Engineer: The target is the MJ1316 RNA cyclic group end recognition domain-containing protein from Methanocella, and its site is mostly strands and loops. Our binder is an antibody Fv, numbered sequentially along each chain.

Target: MVTPRDVLNRLKWKEGESIGEATVFYVHRGAPGDSKAISGADIVDLGGFCFELNTGTCIPYHRVYKITYRGRTVFERYKKRADERGI

Starting antibody: VH: QVQLQQSGPRLVRPSQTLSLTCAISGDSVSNTRATWSWIRQSPSRGLEWLGRTNYSSKWSNDYAVSVKSRITVNPDTSRNQFTLQLNSVTPEDTALYYCARRPLGGDRSIIWGQGTLVTVSS VL: QSALTQPASVSGSPGQSITISCTGTSSDDDLIDMLSWYQQHPDKAPKVLLYELSKRPSGVSSRFSGSKSGNTASLTISGLQAEDQADYHCSSSSIDIPGVFGGGTKLTVL

The predicted pose of the binder on its target:
């Protein structure tokens, strides 16, 4: 099973790929639509549980429900409502 | 080798602005792999993160909700330092104030300034 | 009041294992998964022991370990030593609640 972490690591390390051309969509309770999107360019570290943004915020991989890359969806799964655990 | 040296007044009157400076040696305040924070500690409330500044493609700030209306954290690249300004202080702002460098990515080895005990009193 | 709750104090004897808990008080369970632990000796700044719940920075003893159960994180100190007497703080930052510390736990080594 391909995980958000696997996708992001592939985009970061595979020759010819660039994580900076990805957009990561994740559940953010309290944001409009309980969702936020960030550029892969804002990611400074891909940890085991979460990825760290250039602001110091760590976003758990289980919050990620979609990743697009160069305008195409490369990861997608069901987005849970804010009152459910985000996976 | 990164060191943080704090300076600023130790006594501030109620309603005035608390201003502290954190001078950086061995790193740059514009280092894209670090964030620069202010944290305070008091016996009654323990440790409290107040806010940060950091540079990536632009300068960004984030502040604790409890102080957001009164706080500013400013970088100064020419002097390689960053400052805390906390407006309209009350005696509840009495605390030991620390500046800190938090590395982004890798080990989270935080570098702390020496601390400044600030008393807010008439 | 903090979104993270710790006991005010714990104690143990040299050689024992002790556990310090940190429980989230909000519906944001990401706080626990991204939790850090700090050790603070008197008159010193805090030092990170664990980050991302259970990761140890270089130079931190394997006697310190982290785990979770439900909405509670635990710091376990095995082989308790006199120099472990200190204050211990849990801390986290989620996308919903940036920058939070627990109230701290004083560990006394008997």
């Amino acid at each position: 099973m391909v995980t958000p972490r696997d996708v992001l690591n592939r985009l970061k390390w595979k020759e010819g790929e660039s994580i900076g051309e990805a957009t990561v969509f994740y559940v953010h309770r309290g944001a409009p639509g309980d969702s936020k999107a960030i550029s892969g360019a804002d990611i400074v570290d891909l940890g085991g549980f979460c990825f760290e943004l250039n602001t110091g915020t760590c976003i758990p991989y289980h919050r990620v429900y979609k990743i697009t890359y160069r305008g195409r969806t490369v990861f997608e799964r069901y987005k849970k409502r804010a009152d459910e655990r985000g996976i | 080798q990164v060191q943080l040296q704090q300076s600023g007044p130790r006594l501030v009157r109620p309603s005035q602005t608390l201003s502290l400076t954190c001078a950086i040696s061995g790193d740059s305040v514009s280092n894209t792999r670090a964030t620069w924070s202010w944290i305070r500690q008091s016996p009654s409330r323990g440790l409290e993160w107040l806010g940060r500044t950091n540079y990536s493609s632009k300068w960004s700030n984030d502040y604790a909700v409890s102080v957001k209306s009164r706080i500013t954290v400013n970088p100064d690249t020419s002097r390689n330092q960053f400052t805390l300004q906390l407006n309209s202080v009350t005696p509840e702002d009495t605390a030991l104030y620390y500046c800190a460098r938090r590395p982004l990515g890798g080990d989270r080895s935080i570098i702390w300034g020496q601390g400044t005990l600030v008393t807010v009193s008439s | 009041q903090s979104a993270l709750t710790q006991p005010a104090s714990v104690s143990g004897s040299p050689g024992q294992s002790i556990t310090i808990s940190c429980t989230g008080t909000s519906s944001d369970d990401d706080l626990i998964d991204m939790l850090s632990w700090y050790q603070q000796h008197p008159d010193k700044a805090p030092k990170v022991l664990l980050y991302e719940l259970s990761k140890r920075p270089s130079g931190v003893s394997s006697r310190f370990s982290g785990s979770k159960s439900g909405n509670t994180a635990s710091l376990t100190i095995s082989g308790l030593q006199a120099e472990d007497q200190a204050d211990y703080h849990c801390s986290s930052s989620s996308i919903d609640i940036p920058g939070v510390f627990g109230g701290g736990t004083k560990l006394t080594v008997l």

Analyst: All structures and outcomes here are predictions, untested by experiment. The heavy chain meets target Glu52 through Gly56, while the light chain covers target Phe49, Cys50 and much of Cys58 through Arg63.

Engineer: What comes of heavy-chain R102S with light-chain D33M?

Analyst: The pair scores below the start, our parent sequence for now. In CDR-H3, serine gives up the charge that pairs Arg102 with target Glu52, while the CDR-L1 mutation falls beside target Phe49. No reliable pose emerges, and either mutation could be responsible.

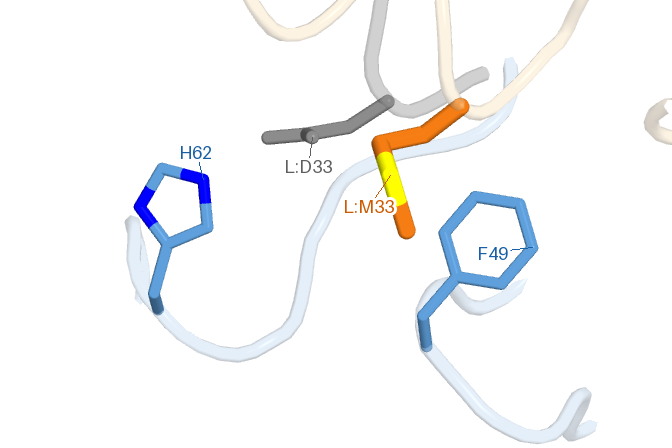
Light-chain D33M is shown with target Phe49 and His62, the old side chain gray, the new one orange and the target's residues blue. Only one of the repeated predictions is pictured each time, with dashes for its possible hydrogen bonds; a bond that most other predictions lack is treated as absent in the text.

Engineer: And light-chain D29Y with I95T?

Analyst: That step is expected to hurt. Asp29 in CDR-L1 forms a salt bridge with target Arg85, and Ile95 in CDR-L3 nestles against target Tyr26, His28, Ile59 and Arg63. Smaller, polar threonine may fill that patch poorly, though the variant's placement is uncertain.

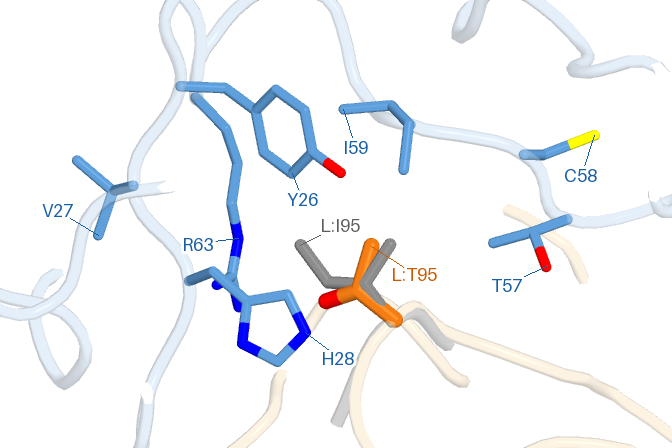
Light-chain I95T appears with target residues including Tyr26, His28, Ile59 and Arg63.

Engineer: Suppose light-chain I95T comes with heavy-chain R102L.

Analyst: The calculation strongly disfavors it and settles on no pose. Leucine cannot reproduce arginine's salt bridge to target Glu52 or its hydrogen bond to the target Gly56 backbone, so both CDR3 loops probably lose a foothold.

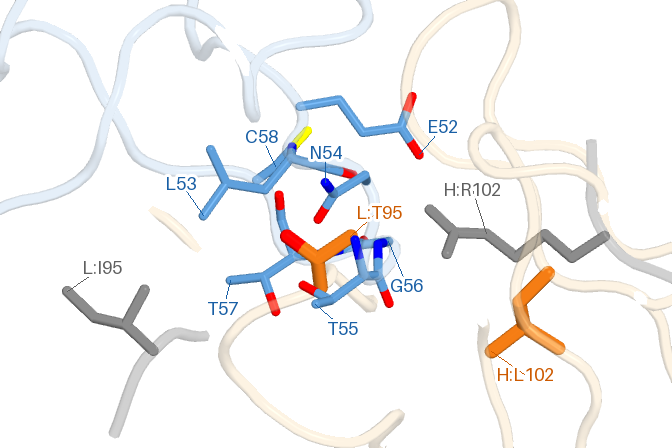
Light-chain I95T and heavy-chain R102L are laid onto the earlier pose, by target Glu52 through Cys58.

Engineer: What about heavy-chain T35L alone?

Analyst: It is predicted to be advantageous and becomes the parent sequence. This CDR-H1 threonine only grazes target Thr55 and Gly56, whereas leucine rests against Thr55, presumably through its longer reach. Light-chain Ile95 also picks up target Pro60.

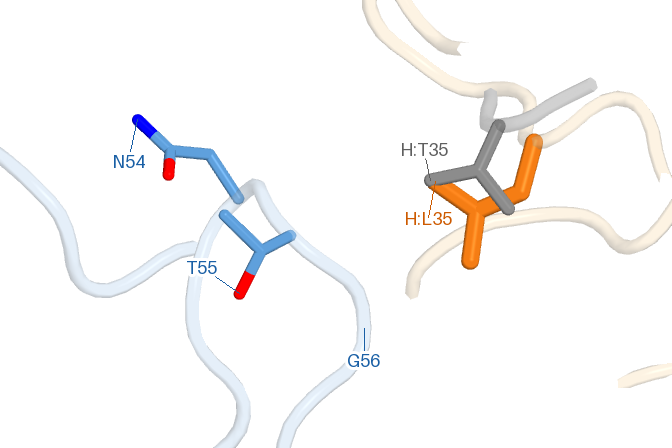
Heavy-chain T35L is shown with target Asn54, Thr55 and Gly56.

Engineer: How does heavy-chain L104S fare with light-chain K55N?

Analyst: It scores far below the parent sequence, with no dependable pose. Leu104 in CDR-H3 lies against target Asn54, while Lys55 in CDR-L2 hardly reaches target Gly48. Losing leucine's bulk seems the likelier cause, but this step cannot separate them.

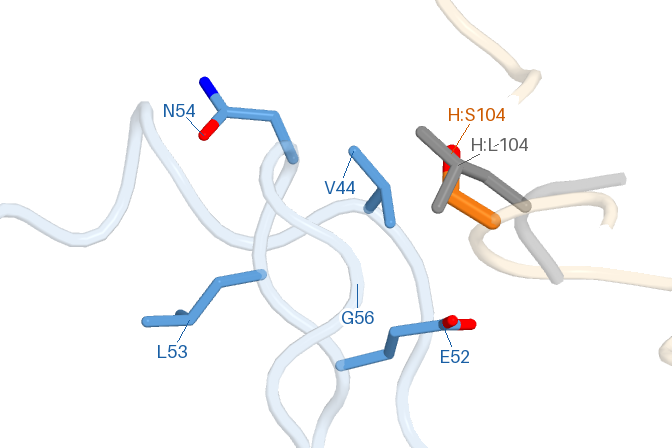
Heavy-chain L104S is laid onto the earlier pose, near target Val44, Glu52 and Asn54.

Engineer: And heavy-chain S56K?

Analyst: That variant is less likely to bind, by the model. Lysine in CDR-H2 still touches target Asn54 but loses serine's hydrogen bond to it. A new contact between light-chain Met34 and target Pro60 apparently does not compensate.

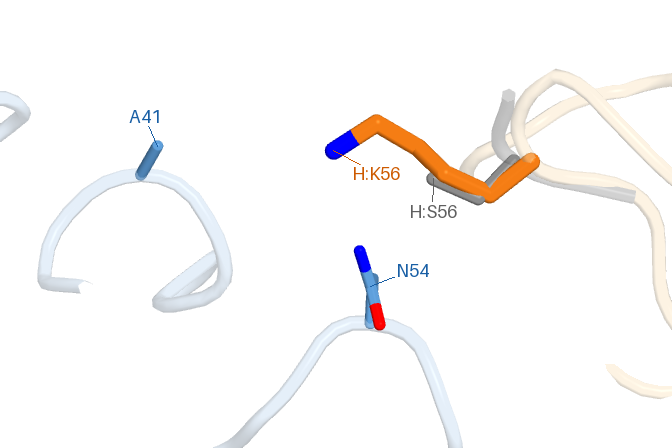
Heavy-chain S56K appears with target Ala41 and Asn54.

Engineer: What of heavy-chain N54W plus light-chain S27F, D33W and I95F?

Analyst: Together they are predicted to be very damaging. In the parent sequence, heavy-chain Asn54 hydrogen-bonds to the backbone of target Asn54. On the light chain, Ser27's backbone bonds to target Arg85, Asp33 skims target Phe49, and Ile95 occupies its patch. Four aromatic replacements may crowd the interface, but there is no trustworthy pose to check.

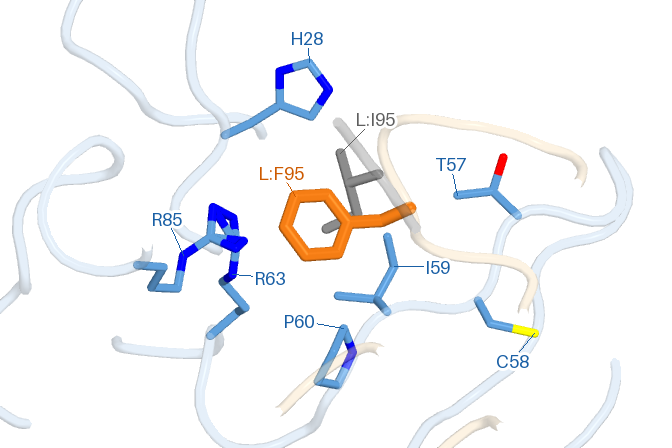
Light-chain I95F is drawn with target residues including His28, Ile59, Pro60 and Arg63.

Engineer: How about heavy-chain L35V and S60Y with light-chain D29S and D33E?

Analyst: This step is expected to help, and all four mutations carry forward. Tyr60 in CDR-H2 now leans on target Thr55, and light-chain Glu33 on target Phe49, where their shorter predecessors made only glancing contact. Neither heavy-chain Val35 nor light-chain Ser29 steadily touches the target, and light-chain Asp96 loses its salt bridge to target Arg29. The added packing plausibly outweighs the losses.

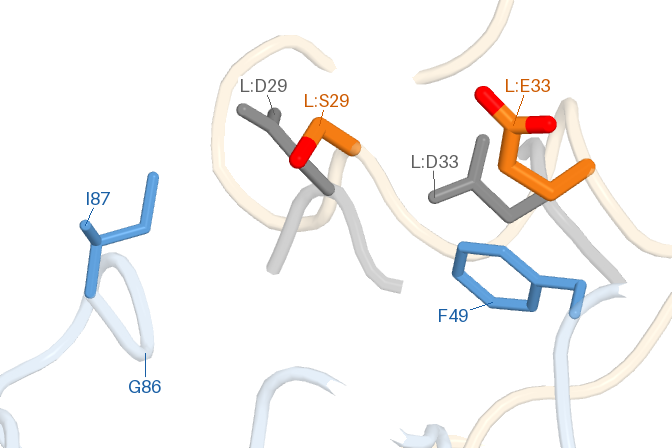
Light-chain D29S and D33E are shown with target Phe49, Gly86 and Ile87.

Engineer: What follows from heavy-chain R52Y with light-chain D30S?

Analyst: The model makes binding much less likely and cannot place the antibody with confidence. Arg52 in CDR-H2 otherwise contacts target Gly56, while Asp30 in CDR-L1 touches target Phe49 and Pro60 and hydrogen-bonds to His62. Serine may be too short to do the same, though tyrosine could share the blame.

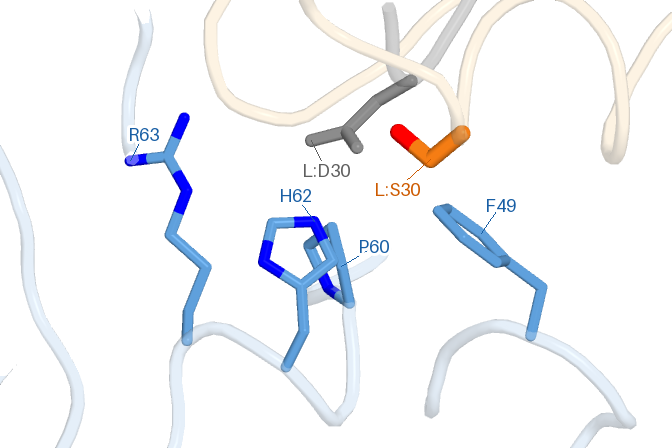
Light-chain D30S is laid onto the earlier pose, by target Phe49, Pro60, His62 and Arg63.

Engineer: And heavy-chain S56A and G105L with light-chain D30N and E52I?

Analyst: The set is disfavored. The antibody adopts a different pose, with light-chain Asn30 on target Val2 and light-chain Ile52 on target Glu76 through Tyr78. The hydrogen bonds from heavy-chain Ser56 and Gly105 to target Asn54 and Glu52 disappear. Alanine lacks the hydroxyl, and leucine may not fit where glycine does.

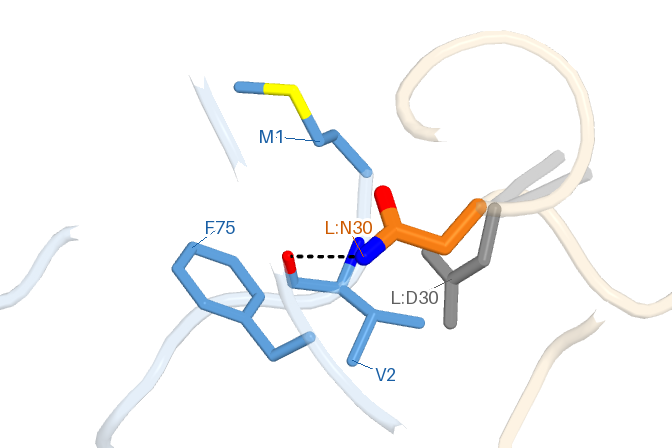
Light-chain D30N appears with target Met1, Val2 and Phe75, the old binder laid onto the new pose.

Engineer: What about heavy-chain V35L with light-chain E33L?

Analyst: The calculation favors this pair, making it the parent sequence. Heavy-chain Leu35 reaches target Gly56, which valine does not. Light-chain Leu33 keeps target Phe49 and adds Cys50 and Pro60, a nonpolar surface that should suit leucine better than glutamate. Light-chain Leu53 also meets Phe49 as light-chain Asp30 and Met34 leave it. Both mutations may contribute.

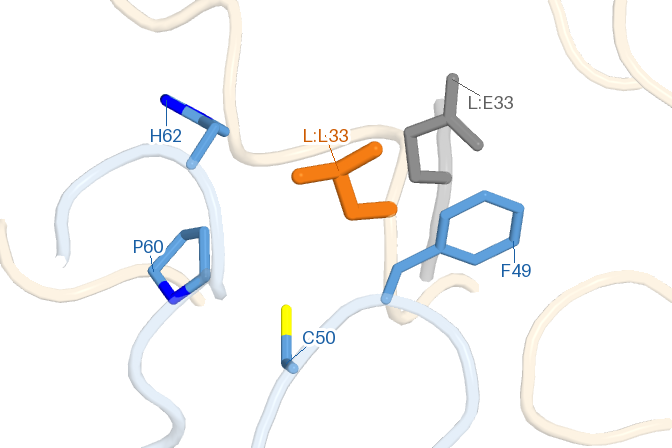
Light-chain E33L is shown with target Phe49, Cys50, Pro60 and His62.

Engineer: How do heavy-chain S56Q and G105K fare with light-chain S27Q and E52Y?

Analyst: They score far below the parent sequence. Tyr52 in CDR-L2 replaces a like-charge encounter with target Asp45 by a hydrogen bond, heavy-chain Gln56 still bonds to target Asn54, and light-chain Gln27 makes no lasting contact. Heavy-chain Lys105, however, touches target Val44 and loses glycine's backbone bond to target Glu52, which heavy-chain Leu104 also leaves. That disturbance may outweigh the gains.

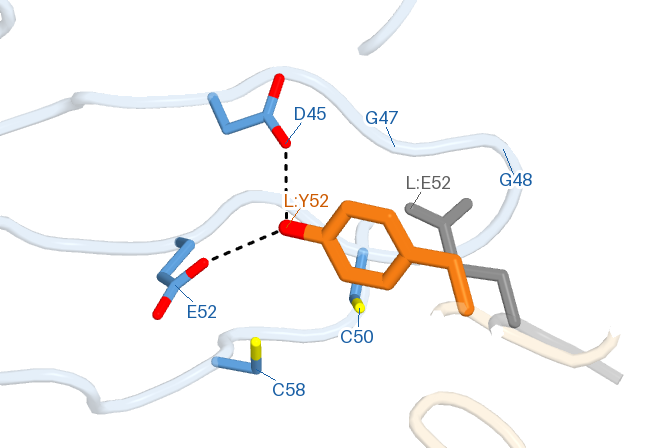
Light-chain E52Y is drawn with target residues including Asp45, Gly47, Gly48 and Glu52.

Engineer: And light-chain D96W alone?

Analyst: It is expected to hurt badly. Aspartate here in CDR-L3 only brushes the target, whereas tryptophan lies against target Arg29 and Arg63 and bonds to the Arg29 backbone. Yet heavy-chain Leu35 and Arg52 lose target Gly56, and heavy-chain Leu104 loses target Val44. Perhaps the large ring shifts the antibody, or the negative charge matters near those target arginines.

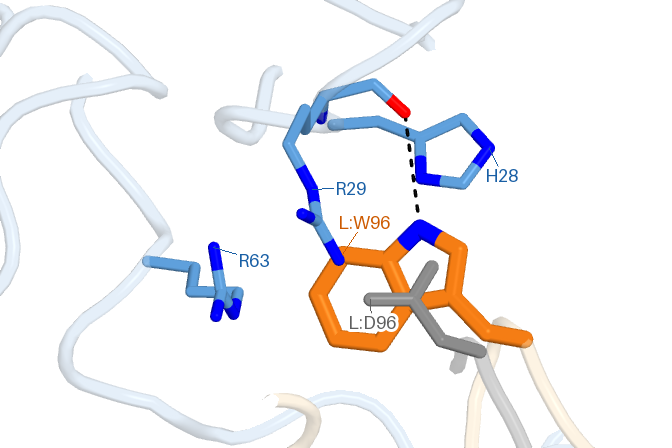
Light-chain D96W appears with target His28, Arg29 and Arg63.

Engineer: What of heavy-chain Y60N, R102N and L104H with light-chain L33N?

Analyst: That step is predicted to be severely damaging, leaving no credible pose. It removes the charge facing target Glu52 and puts more polar side chains where tyrosine and the leucines cover target Thr55, Val44 and Phe49. The losses probably add up.

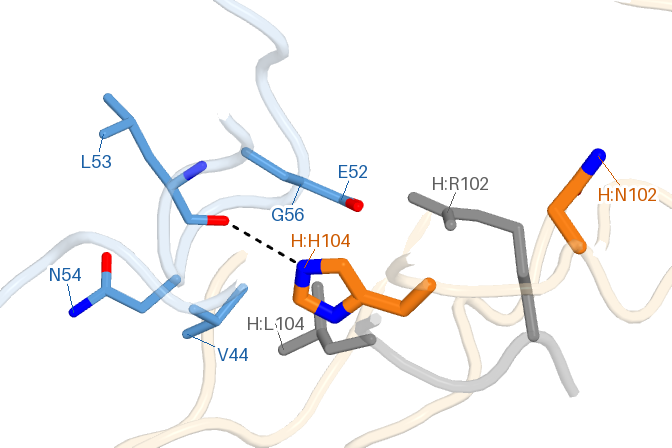
Heavy-chain L104H and R102N are shown with target residues including Val44, Glu52 and Asn54.

Engineer: And heavy-chain S56L with light-chain M34V?

Analyst: The pair is strongly disfavored. Valine in CDR-L1 retains methionine's contacts with target Cys50 and Cys58, but leucine loses the hydrogen bond to target Asn54, as lysine does. Heavy-chain packing against target Gly56 and Val44 also goes. The missing bond is a likely factor, though valine may contribute.

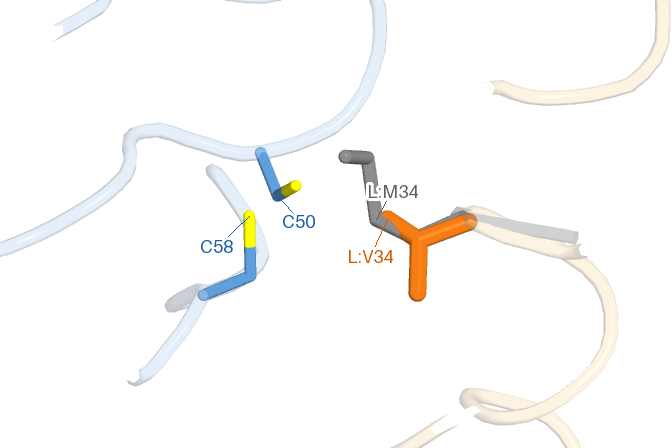
Light-chain M34V is drawn with target Cys50 and Cys58.

Engineer: Which design ranks highest overall?

Analyst: The one carrying heavy-chain T35L and S60Y with light-chain D29S and D33L. It scores far above the start, with a confidently predicted interface.

Its sequence is: VH: QVQLQQSGPRLVRPSQTLSLTCAISGDSVSNTRALWSWIRQSPSRGLEWLGRTNYSSKWYNDYAVSVKSRITVNPDTSRNQFTLQLNSVTPEDTALYYCARRPLGGDRSIIWGQGTLVTVSS VL: QSALTQPASVSGSPGQSITISCTGTSSDSDLILMLSWYQQHPDKAPKVLLYELSKRPSGVSSRFSGSKSGNTASLTISGLQAEDQADYHCSSSSIDIPGVFGGGTKLTVL

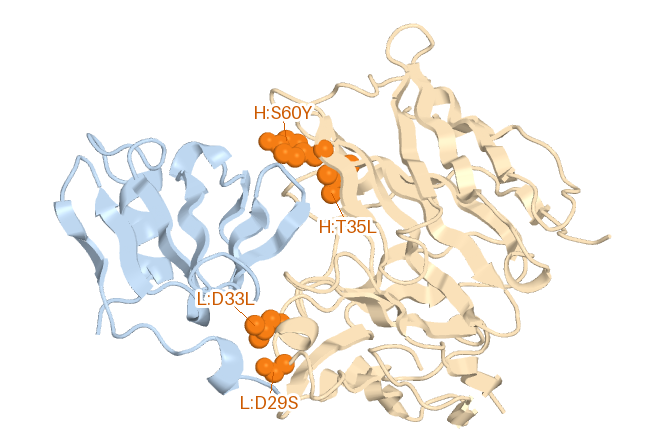
The final complex shows the target in pale blue and the antibody in pale orange, with side chains that differ from the start as orange spheres.

Engineer: So what does this target want from a binder?

Analyst: On the heavy chain, the predictions favor positive Arg102 and compact Gly105 at target Glu52, plus hydrogen bonds from Arg52, Asn54 and Ser56 to the target's Asn54–Thr55 loop. Heavy-chain Leu35, Tyr60 and Leu104 supply the surrounding packing, although only Leu35's benefit is seen in isolation.

On the light chain, they favor nonpolar Leu33, Met34 and Leu53 over target Phe49, Cys50 and Cys58, Ile95 against target Tyr26 and Ile59, and acidic Asp30 beside target His62 and Arg63.

They argue against losing the hydrogen bond at heavy-chain position 56 or placing tryptophan at light-chain position 96. From combined mutations, they also caution against neutralizing heavy-chain Arg102, enlarging heavy-chain Gly105, making the packing residues polar or adding several aromatic rings at once.